Biochemist: This site mixes exposed leucines, isoleucines and valine with charged side chains and loop backbone. How does a nanobody cover the greasy parts while satisfying the polar groups? The target is a LytR/AlgR family response regulator transcription factor from Alteromonadales, possibly just one domain of it.

Target sequence: MREVELKTITLKGDNKNDEINAAPHHILFIKSSDNYCEITIQEGASTSRKLLRVSLSGLLKQLPEKTIILRCHRSYAVNLQNIQHYSGNAGGLQLSLHTIDIKIPVSRSYVKVIKDALSLIPKSC

Starting nanobody, numbered sequentially rather than by an antibody scheme: QVQLQESGGGLVQAGGSLRLSCAVSGITVSDYPMYWYRQAPGKQRELVAIIFEYGRTLYADSAKGRFTISRDNTKNTVYLQMDNLKPEDTAVYYCNAYADGEEYWGQGTQVTVSS

Predicted structure:
Amino acid sequence: MREVELKTITLKGDNKNDEINAAPHHILFIKSSDNYCEITIQEGASTSRKLLRVSLSGLLKQLPEKTIILRCHRSYAVNLQNIQHYSGNAGGLQLSLHTIDIKIPVSRSYVKVIKDALSLIPKSC
Amino acid sequence: QVQLQESGGGLVQAGGSLRLSCAVSGITVSDYPMYWYRQAPGKQRELVAIIFEYGRTLYADSAKGRFTISRDNTKNTVYLQMDNLKPEDTAVYYCNAYADGEEYWGQGTQVTVSS
């Protein structure tokens, strides 16, 4: 059993008091919609979702370098350490996660970078 | 048309440093992930480092702690700072971009590390 040293960080939105606290290694994926990001976080056997008024790029800049959470679509970013497998081709992928039954799209523009990033990261399971 | 031109390679003694440059035209380096690859004689090309459009970086295990990818958006140029070089770092180093569904490569710059 790996006991992860979970240091919560403060992620800040565009507005002065718009912030959340999260342990970055527990973030499963992020979905952006309009002017918000919805952050899905693993909490033991269940998940929670937190909202932050910020662009996806703005949120990703706040994450620690050792956290392998990368943009994979104009509206999605995913934690690569939680990917079970993927399917698709150079035109797009669908990513499956270990802990929840949801598919994360990888758009054509991100297929190469996601595959390349996966090749650089040790994968558990 | 997109063009990538590497420079800064050369002969260096083990323990030394080199800084590679990749001058880019036709795309803006801050809009796309940018890559460094290398290919040693008789081996397959391998990924060394990525810099993402939002600034995050990733490195192959062989490069971690010794190499730093960076960019200068005003010069539209990507860099690879290579420190504590080893003979096994000897390779042709290639700059690479993947933009709008198309992959672009530079011609490469030779790095030779003597023991």
């Amino acid at each position: 059993m790996r006991e992860v040293e979970l240091k919560t960080i403060t992620l800040k939105g565009d507005n002065k008091n718009d912030e959340i606290n999260a342990a970055p290694h527990h973030i499963l994926f992020i979905k952006s919609s309009d002017n918000y990001c919805e952050i899905t976080i693993q909490e033991g056997a269940s998940t929670s979702r937190k909202l932050l008024r910020v662009s996806l790029s703005g949120l990703l800049k706040q994450l620690p370098e050792k956290t392998i959470i990368l943009r994979c679509h104009r509206s999605y970013a995913v934690n690569l350490q939680n990917i079970q497998h993927y399917s698709g081709n150079a035109g797009g992928l669908q990513l499956s996660l270990h802990t929840i039954d949801i598919k994360i799209p990888v758009s054509r523009s991100y297929v190469k970078v996601i595959k390349d990033a996966l090749s650089l990261i040790p994968k558990s399971c | 048309q997109v063009q990538l031109q590497e420079s800064g390679g050369g002969l260096v003694q083990a323990g030394g440093s080199l800084r590679l440059s990749c001058a880019v035209s036709g795309i803006t380096v801050s809009d796309y992930p940018m890559y460094w690859y290398r290919q040693a004689p008789g081996k397959q090309r391998e990924l060394v480092a990525i810099i993402f459009e939002y600034g995050r970086t990733l490195y192959a295990d062989s490069a971690k702690g010794r190499f730093t990818i960076s960019r200068d958006n005003t010069k539209n140029t990507v860099y690879l700072q290579m420190d504590n070089l080893k003979p096994e770092d000897t390779a042709v180093y290639y700059c690479n971009a993947y933009a709008d569904g198309e992959e672009y490569w530079g011609q490469g710059t030779q790095v030779t590390v003597s023991s």

Structural biologist: Every structure and binding effect here is a computer prediction, with nothing measured. Each round alters the best design so far, which we call the reference.

Biochemist: The first change is Y54G, in CDR2. What happens?

Structural biologist: It is predicted to be tolerated. Tyr54 rests against target Leu60 and Lys61 and hydrogen-bonds to the Arg71 backbone, whereas glycine makes no lasting contact. Binder Phe52 gains target Ala117 and binder Leu58 gains target Ile68, which may compensate. The starting design remains the reference.

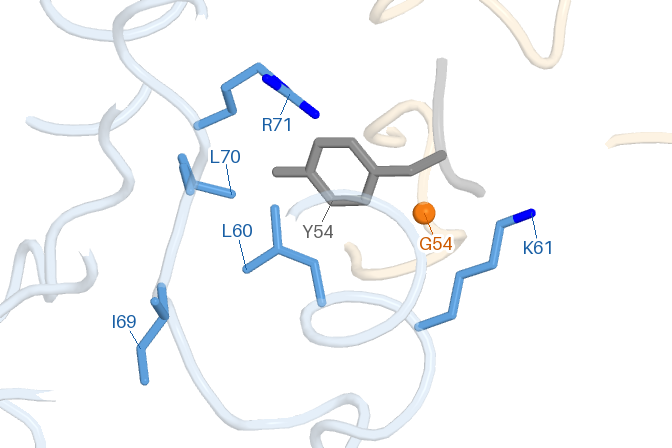
Y54G near target Leu60, Lys61 and Arg71, with the old side chain gray, the new one orange and target residues blue. Throughout, dashed lines are the polar contacts of just the one model drawn; a bond that most other predictions lack is treated as absent in the text.

Biochemist: What about T57S+L58E, also in CDR2?

Structural biologist: Predicted affinity decreases sharply, and the variant cannot be placed reliably on the target. In the reference, Thr57 hydrogen-bonds to target Glu65, and Leu58 lies against target Ala117 and Leu120. A carboxylate on that nonpolar patch is a plausible cause, but the two changes are not separated.

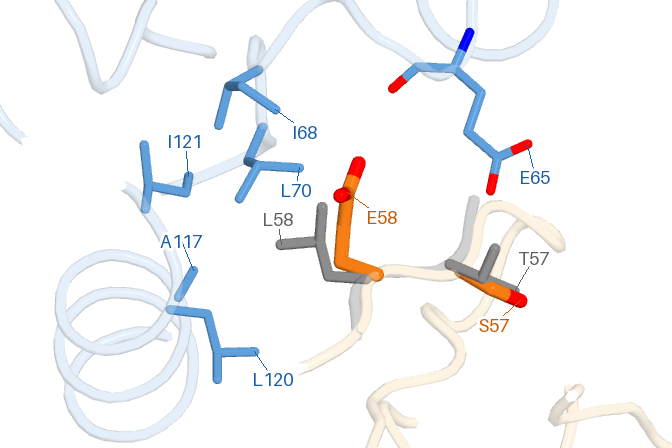
T57S+L58E laid onto the earlier design's pose, near target Glu65, Ala117 and Leu120.

Biochemist: And E53D, in the same loop?

Structural biologist: That is predicted to be damaging. Glu53 hydrogen-bonds to target Tyr110, which aspartate only grazes. The charge is the same, so the missing methylene probably leaves the carboxylate short of its partner.

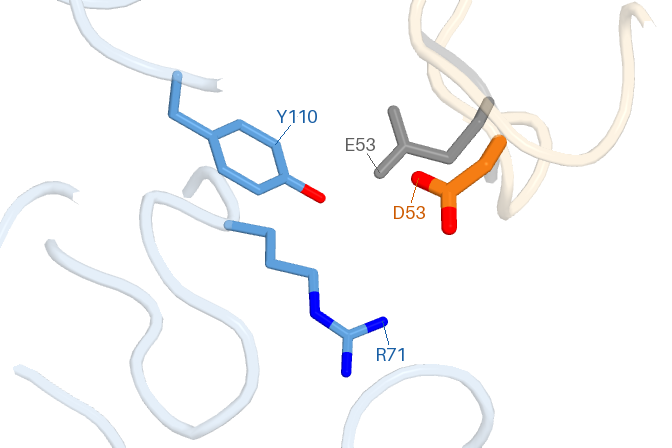
E53D with target Arg71 and Tyr110.

Biochemist: How does R56T+Y98I fare, spanning CDR2 and CDR3?

Structural biologist: Predicted affinity increases, and this becomes the reference. Arg56 hydrogen-bonds to the target backbone at Pro64, Glu65 and Thr67; threonine bonds to it at Lys66 and Thr67. Tyr98 touches target Ser109 and Lys112, while isoleucine meets Ser109, Tyr110 and Val113.

The nanobody also settles differently. Its Asp31 gains a salt bridge to target Lys61 and a backbone hydrogen bond to target Ser57, and its Pro33 moves from target Val113 to Leu70. This round alone cannot divide the credit between the changes.

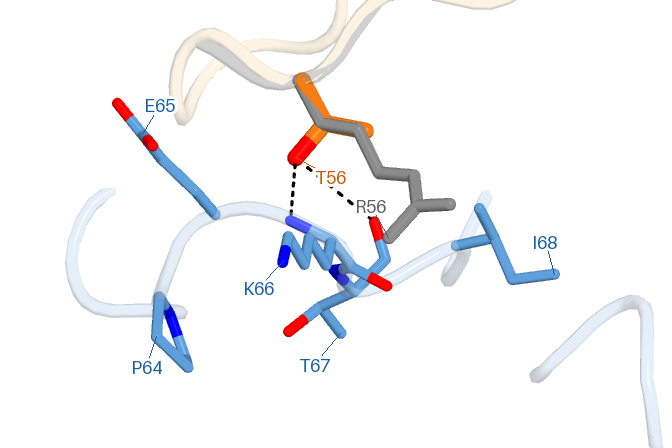
R56T beside the target loop from Pro64 to Ile68, with the old binder laid onto the new pose.

Biochemist: What does P33Y do in CDR1?

Structural biologist: It decreases predicted affinity. Tyrosine keeps proline's contact with target Leu70, adds Val113 and hydrogen-bonds to the Arg71 backbone. However, binder Asp31 loses its bond to target Ser57, and binder Phe52 loses target Ile69. The larger ring may unsettle its neighbours, so we keep proline.

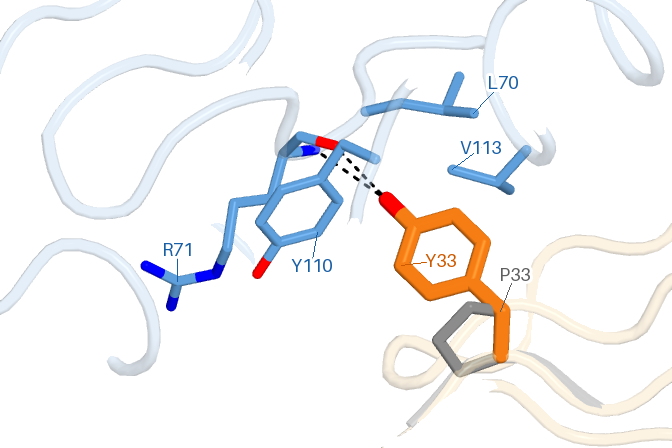
P33Y near target Leu70, Arg71 and Val113, with the old binder laid onto the new pose.

Biochemist: And E103Y, in CDR3?

Structural biologist: The change is predicted to be damaging. Glu103 only brushes target Ser109, whereas tyrosine lies against Ser109, Lys112 and Val113 and hydrogen-bonds to their backbone. Meanwhile, binder Asp31 loses its bond to target Ser57, and binder Thr56 stops nestling against target Lys66. The local gain seems to cost contacts in the other loops.

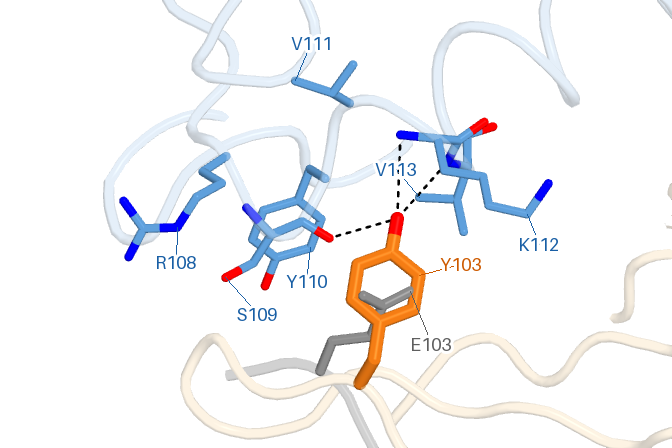
E103Y beside target Ser109, Lys112 and Val113.

Biochemist: Back in CDR2, what comes of T57R?

Structural biologist: Predicted affinity is essentially unchanged. In this pose, neither threonine nor arginine at binder position 57 keeps hold of the target, which probably explains why so different a side chain is accepted. Threonine stays.

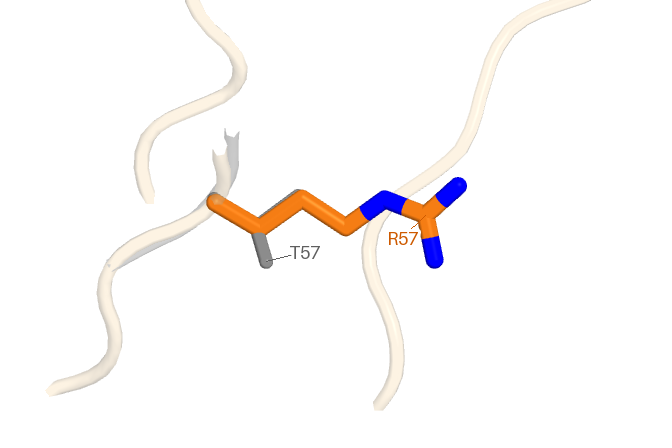
T57R, with no target residue close enough to be drawn.

Biochemist: How about D31Q, in CDR1?

Structural biologist: It is predicted to be severely damaging. Glutamine keeps neither aspartate's salt bridge to target Lys61 nor its backbone bond to target Ser57. Binder Pro33 also loses target Leu70, and framework Tyr37 loses its nonpolar contact with target Lys112 and Asp116. Either the lost charge or the added length could be responsible.

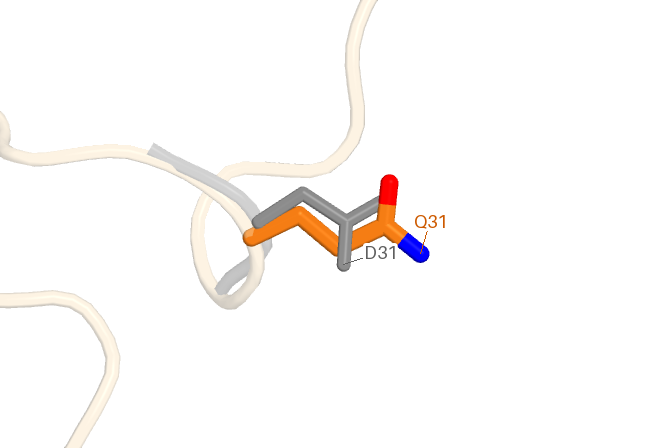
D31Q with the old binder laid onto the new pose and no target residue close enough to be drawn.

Biochemist: And D31N at that position?

Structural biologist: Asparagine is predicted to be tolerated, though the reference keeps aspartate. The backbone bond to target Ser57 survives, and a hydrogen bond to target Lys61 replaces the salt bridge. Since both amides are neutral and only the longer one is costly, fit appears to matter more than charge.

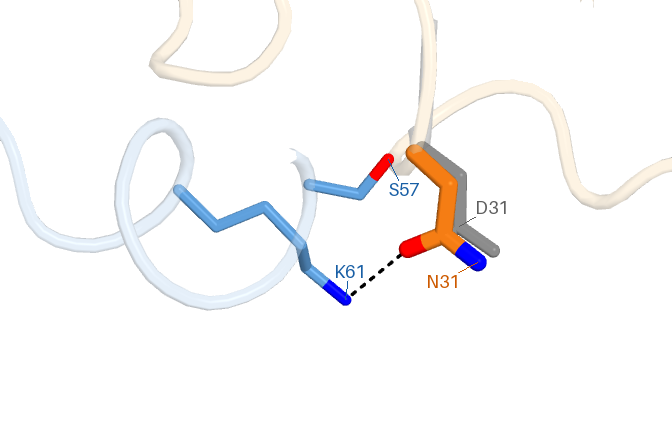
D31N with target Ser57 and Lys61.

Biochemist: What follows from E103K, in CDR3?

Structural biologist: An increase in predicted affinity, so Lys103 joins the reference. Lysine rests against target Ser109, which glutamate hardly reaches, although binder Thr56 loosens against target Lys66. The contacts explain little of this gain, especially as tyrosine touches more of the target and fares worse.

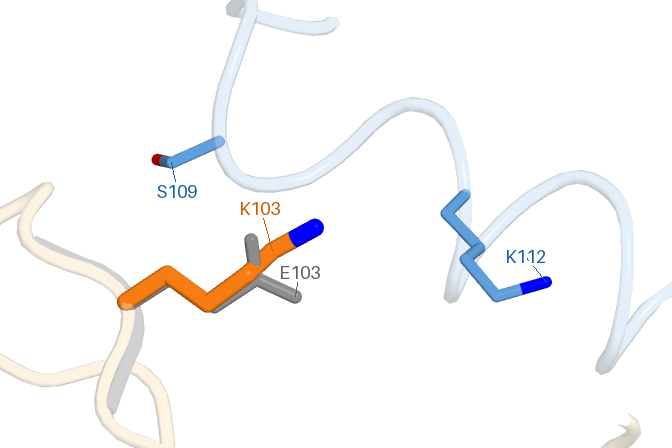
E103K near target Ser109 and Lys112.

Biochemist: With Lys103 present, what does P33Y do?

Structural biologist: Predicted affinity decreases steeply. Where proline touches target Leu70, tyrosine spreads over Leu60, Leu70 and Arg71 and hydrogen-bonds to the Ile69 backbone. Binder Asp31 again loses its bond to target Ser57, and binder Tyr32 comes away from target Arg71. Both backgrounds suggest that CDR1 sits better with compact, rigid proline.

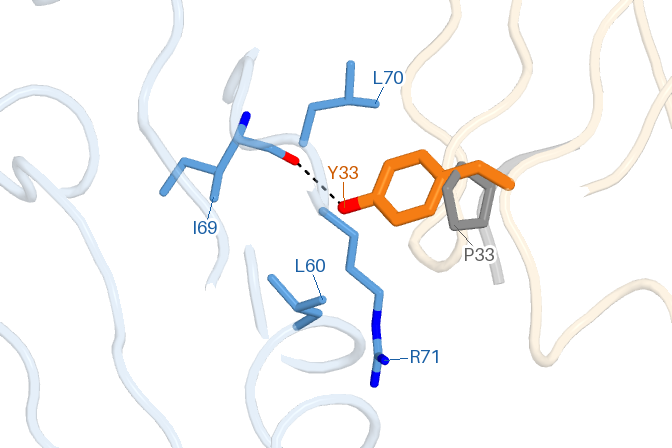
P33Y with target Leu60, Ile69, Leu70 and Arg71.

Biochemist: What if I98Y restores the original CDR3 residue?

Structural biologist: The reversal is predicted to be damaging. Isoleucine contacts target Ser109, Tyr110 and Val113; tyrosine keeps Val113 but trades the others for Lys112. The nanobody repositions, with its Tyr35 engaging target Asp116 and its Asp31 losing its bonds to target Ser57 and Lys61. This isolates position 98 and suggests that isoleucine supports the pose in which CDR1 is anchored.

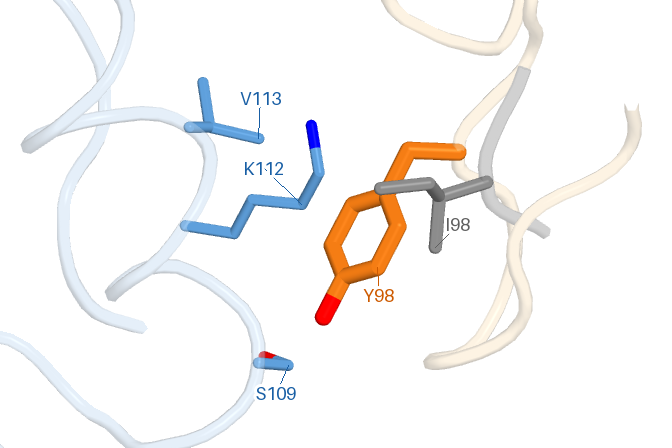
I98Y near target Ser109, Lys112 and Val113, with the old binder laid onto the new pose.

Biochemist: What about Y35F+Y54R, in CDR1 and CDR2?

Structural biologist: Together they decrease predicted affinity. Phe35 keeps tyrosine's contact with target Val113 and adds Leu70. In this reference, Tyr54 touches target Leu60, Lys61, Leu63 and Thr67 and bonds to the backbone of Thr67 and Ile69; arginine engages only Leu63. Binder Glu53 also loses a salt bridge to target Arg71. That loss may matter, but neither change can be blamed individually.

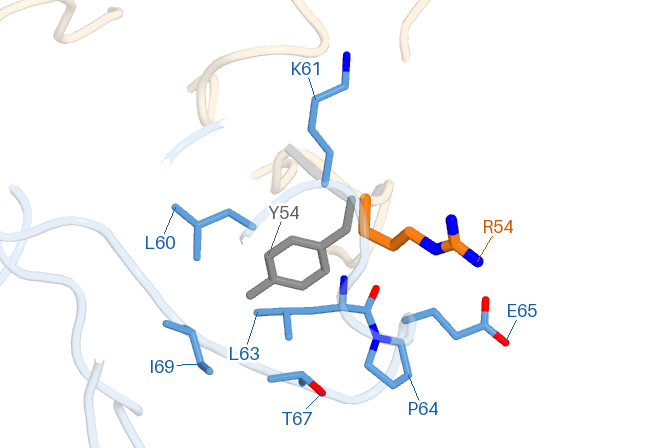
Y54R near target Leu60, Lys61, Leu63, Thr67 and Ile69.

Biochemist: And Y54G on the present reference?

Structural biologist: Here it is predicted to be advantageous, and it is carried forward. Glycine gives up tyrosine's hydrogen bonds and only skims target Leu60, Lys61 and Leu63. Yet binder Glu53 gains contact with target Lys61, and binder Thr56 settles against target Lys66 and Thr67. Removing the ring may let CDR2 fit more closely in this pose. The same change is neutral in the starting design, so its value depends on the background.

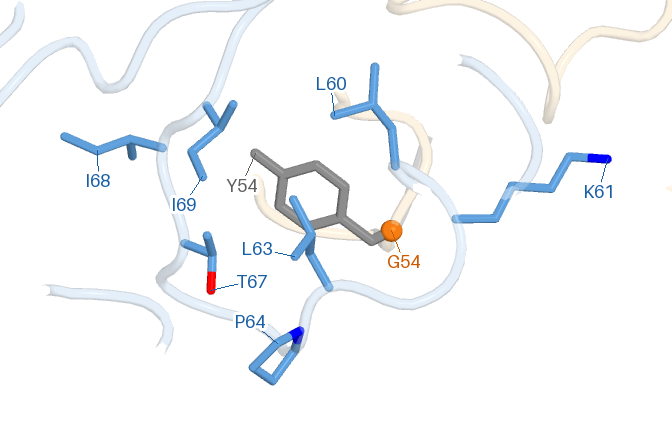
Y54G near target Leu60, Lys61, Leu63 and Thr67.

Biochemist: Next door, how does G55T fare?

Structural biologist: Predicted affinity decreases. Gly55 lies just within reach of target Glu65; threonine presses against it and hydrogen-bonds to the Leu63 backbone. The nanobody moves, bringing its Tyr35 to target Asp116 and detaching its Asp31 from target Ser57 and Lys61. A branched side chain may crowd this turn or restrict its backbone.

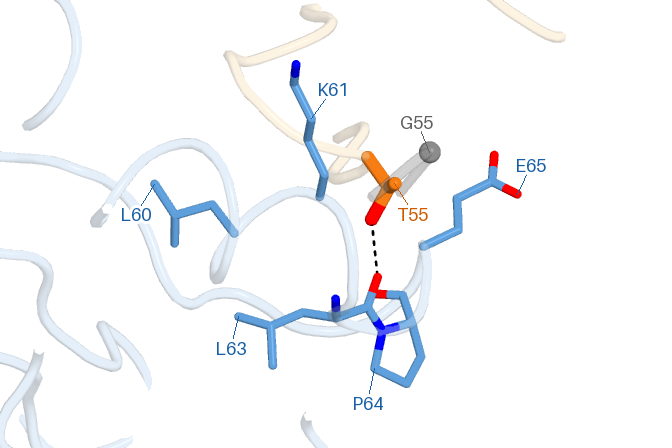
G55T beside target Leu63, Pro64 and Glu65.

Biochemist: What does I98Y do alongside Gly54?

Structural biologist: It is predicted to be strongly damaging. Tyrosine again exchanges target Ser109 and Tyr110 for Lys112 while keeping Val113. Binder Asp31 loses target Ser57, and binder Pro33 slides from target Leu70 to Val113. Binder Tyr35 gains a hydrogen bond to target Asp116, apparently too little to compensate.

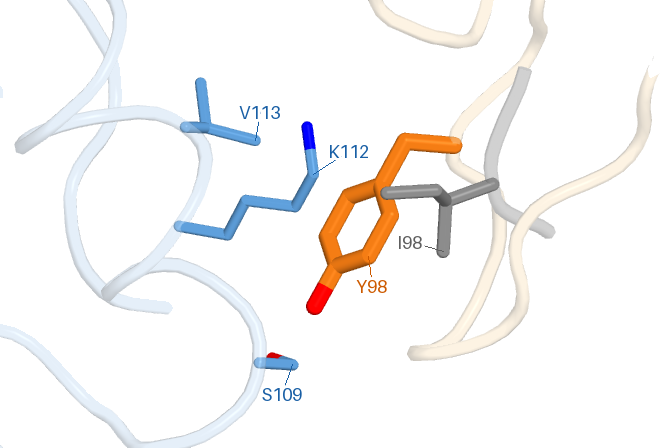
I98Y with target Ser109, Lys112 and Val113, the old binder laid onto the new pose.

Biochemist: Which design is best overall, then?

Structural biologist: The one carrying Y54G+R56T+Y98I+E103K. Its predicted affinity is far above that of the start, and its interface is modelled with confidence.

Final sequence: QVQLQESGGGLVQAGGSLRLSCAVSGITVSDYPMYWYRQAPGKQRELVAIIFEGGTTLYADSAKGRFTISRDNTKNTVYLQMDNLKPEDTAVYYCNAIADGEKYWGQGTQVTVSS

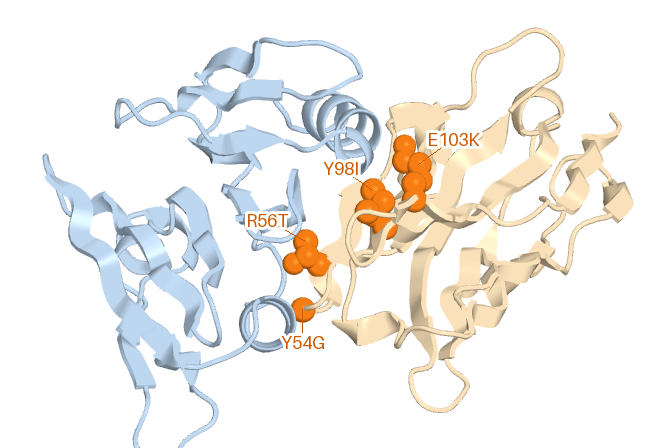
The final complex, with the target pale blue, the binder pale orange and side chains that differ from the start as orange spheres.

Biochemist: So what does this target want from a binder?

Structural biologist: In CDR1, the predictions favor a short polar residue at 31, aspartate or asparagine, facing target Ser57 and Lys61, and proline at 33 against target Leu70. In CDR2, they favor the reach of glutamate at 53, which finally pairs with target Arg71, and glycines at 54 and 55. Binder Thr56 bonds to the target's loop backbone, though its benefit is never isolated. In CDR3, they favor branched, nonpolar isoleucine at 98 against target Tyr110 and Val113, and lysine at 103 beside target Ser109.

The modelled interface also rests on binder Phe52 and Leu58 around target Ile68, and on framework Tyr37 and Leu47 along the target helix bearing Asp116. The predictions disfavor glutamine at binder position 31, aspartate at 53, threonine at 55, tyrosine at 33, 98 or 103, and probably an acid at 58. Above all, they disfavor extra local contacts that come at the price of the CDR1 anchor.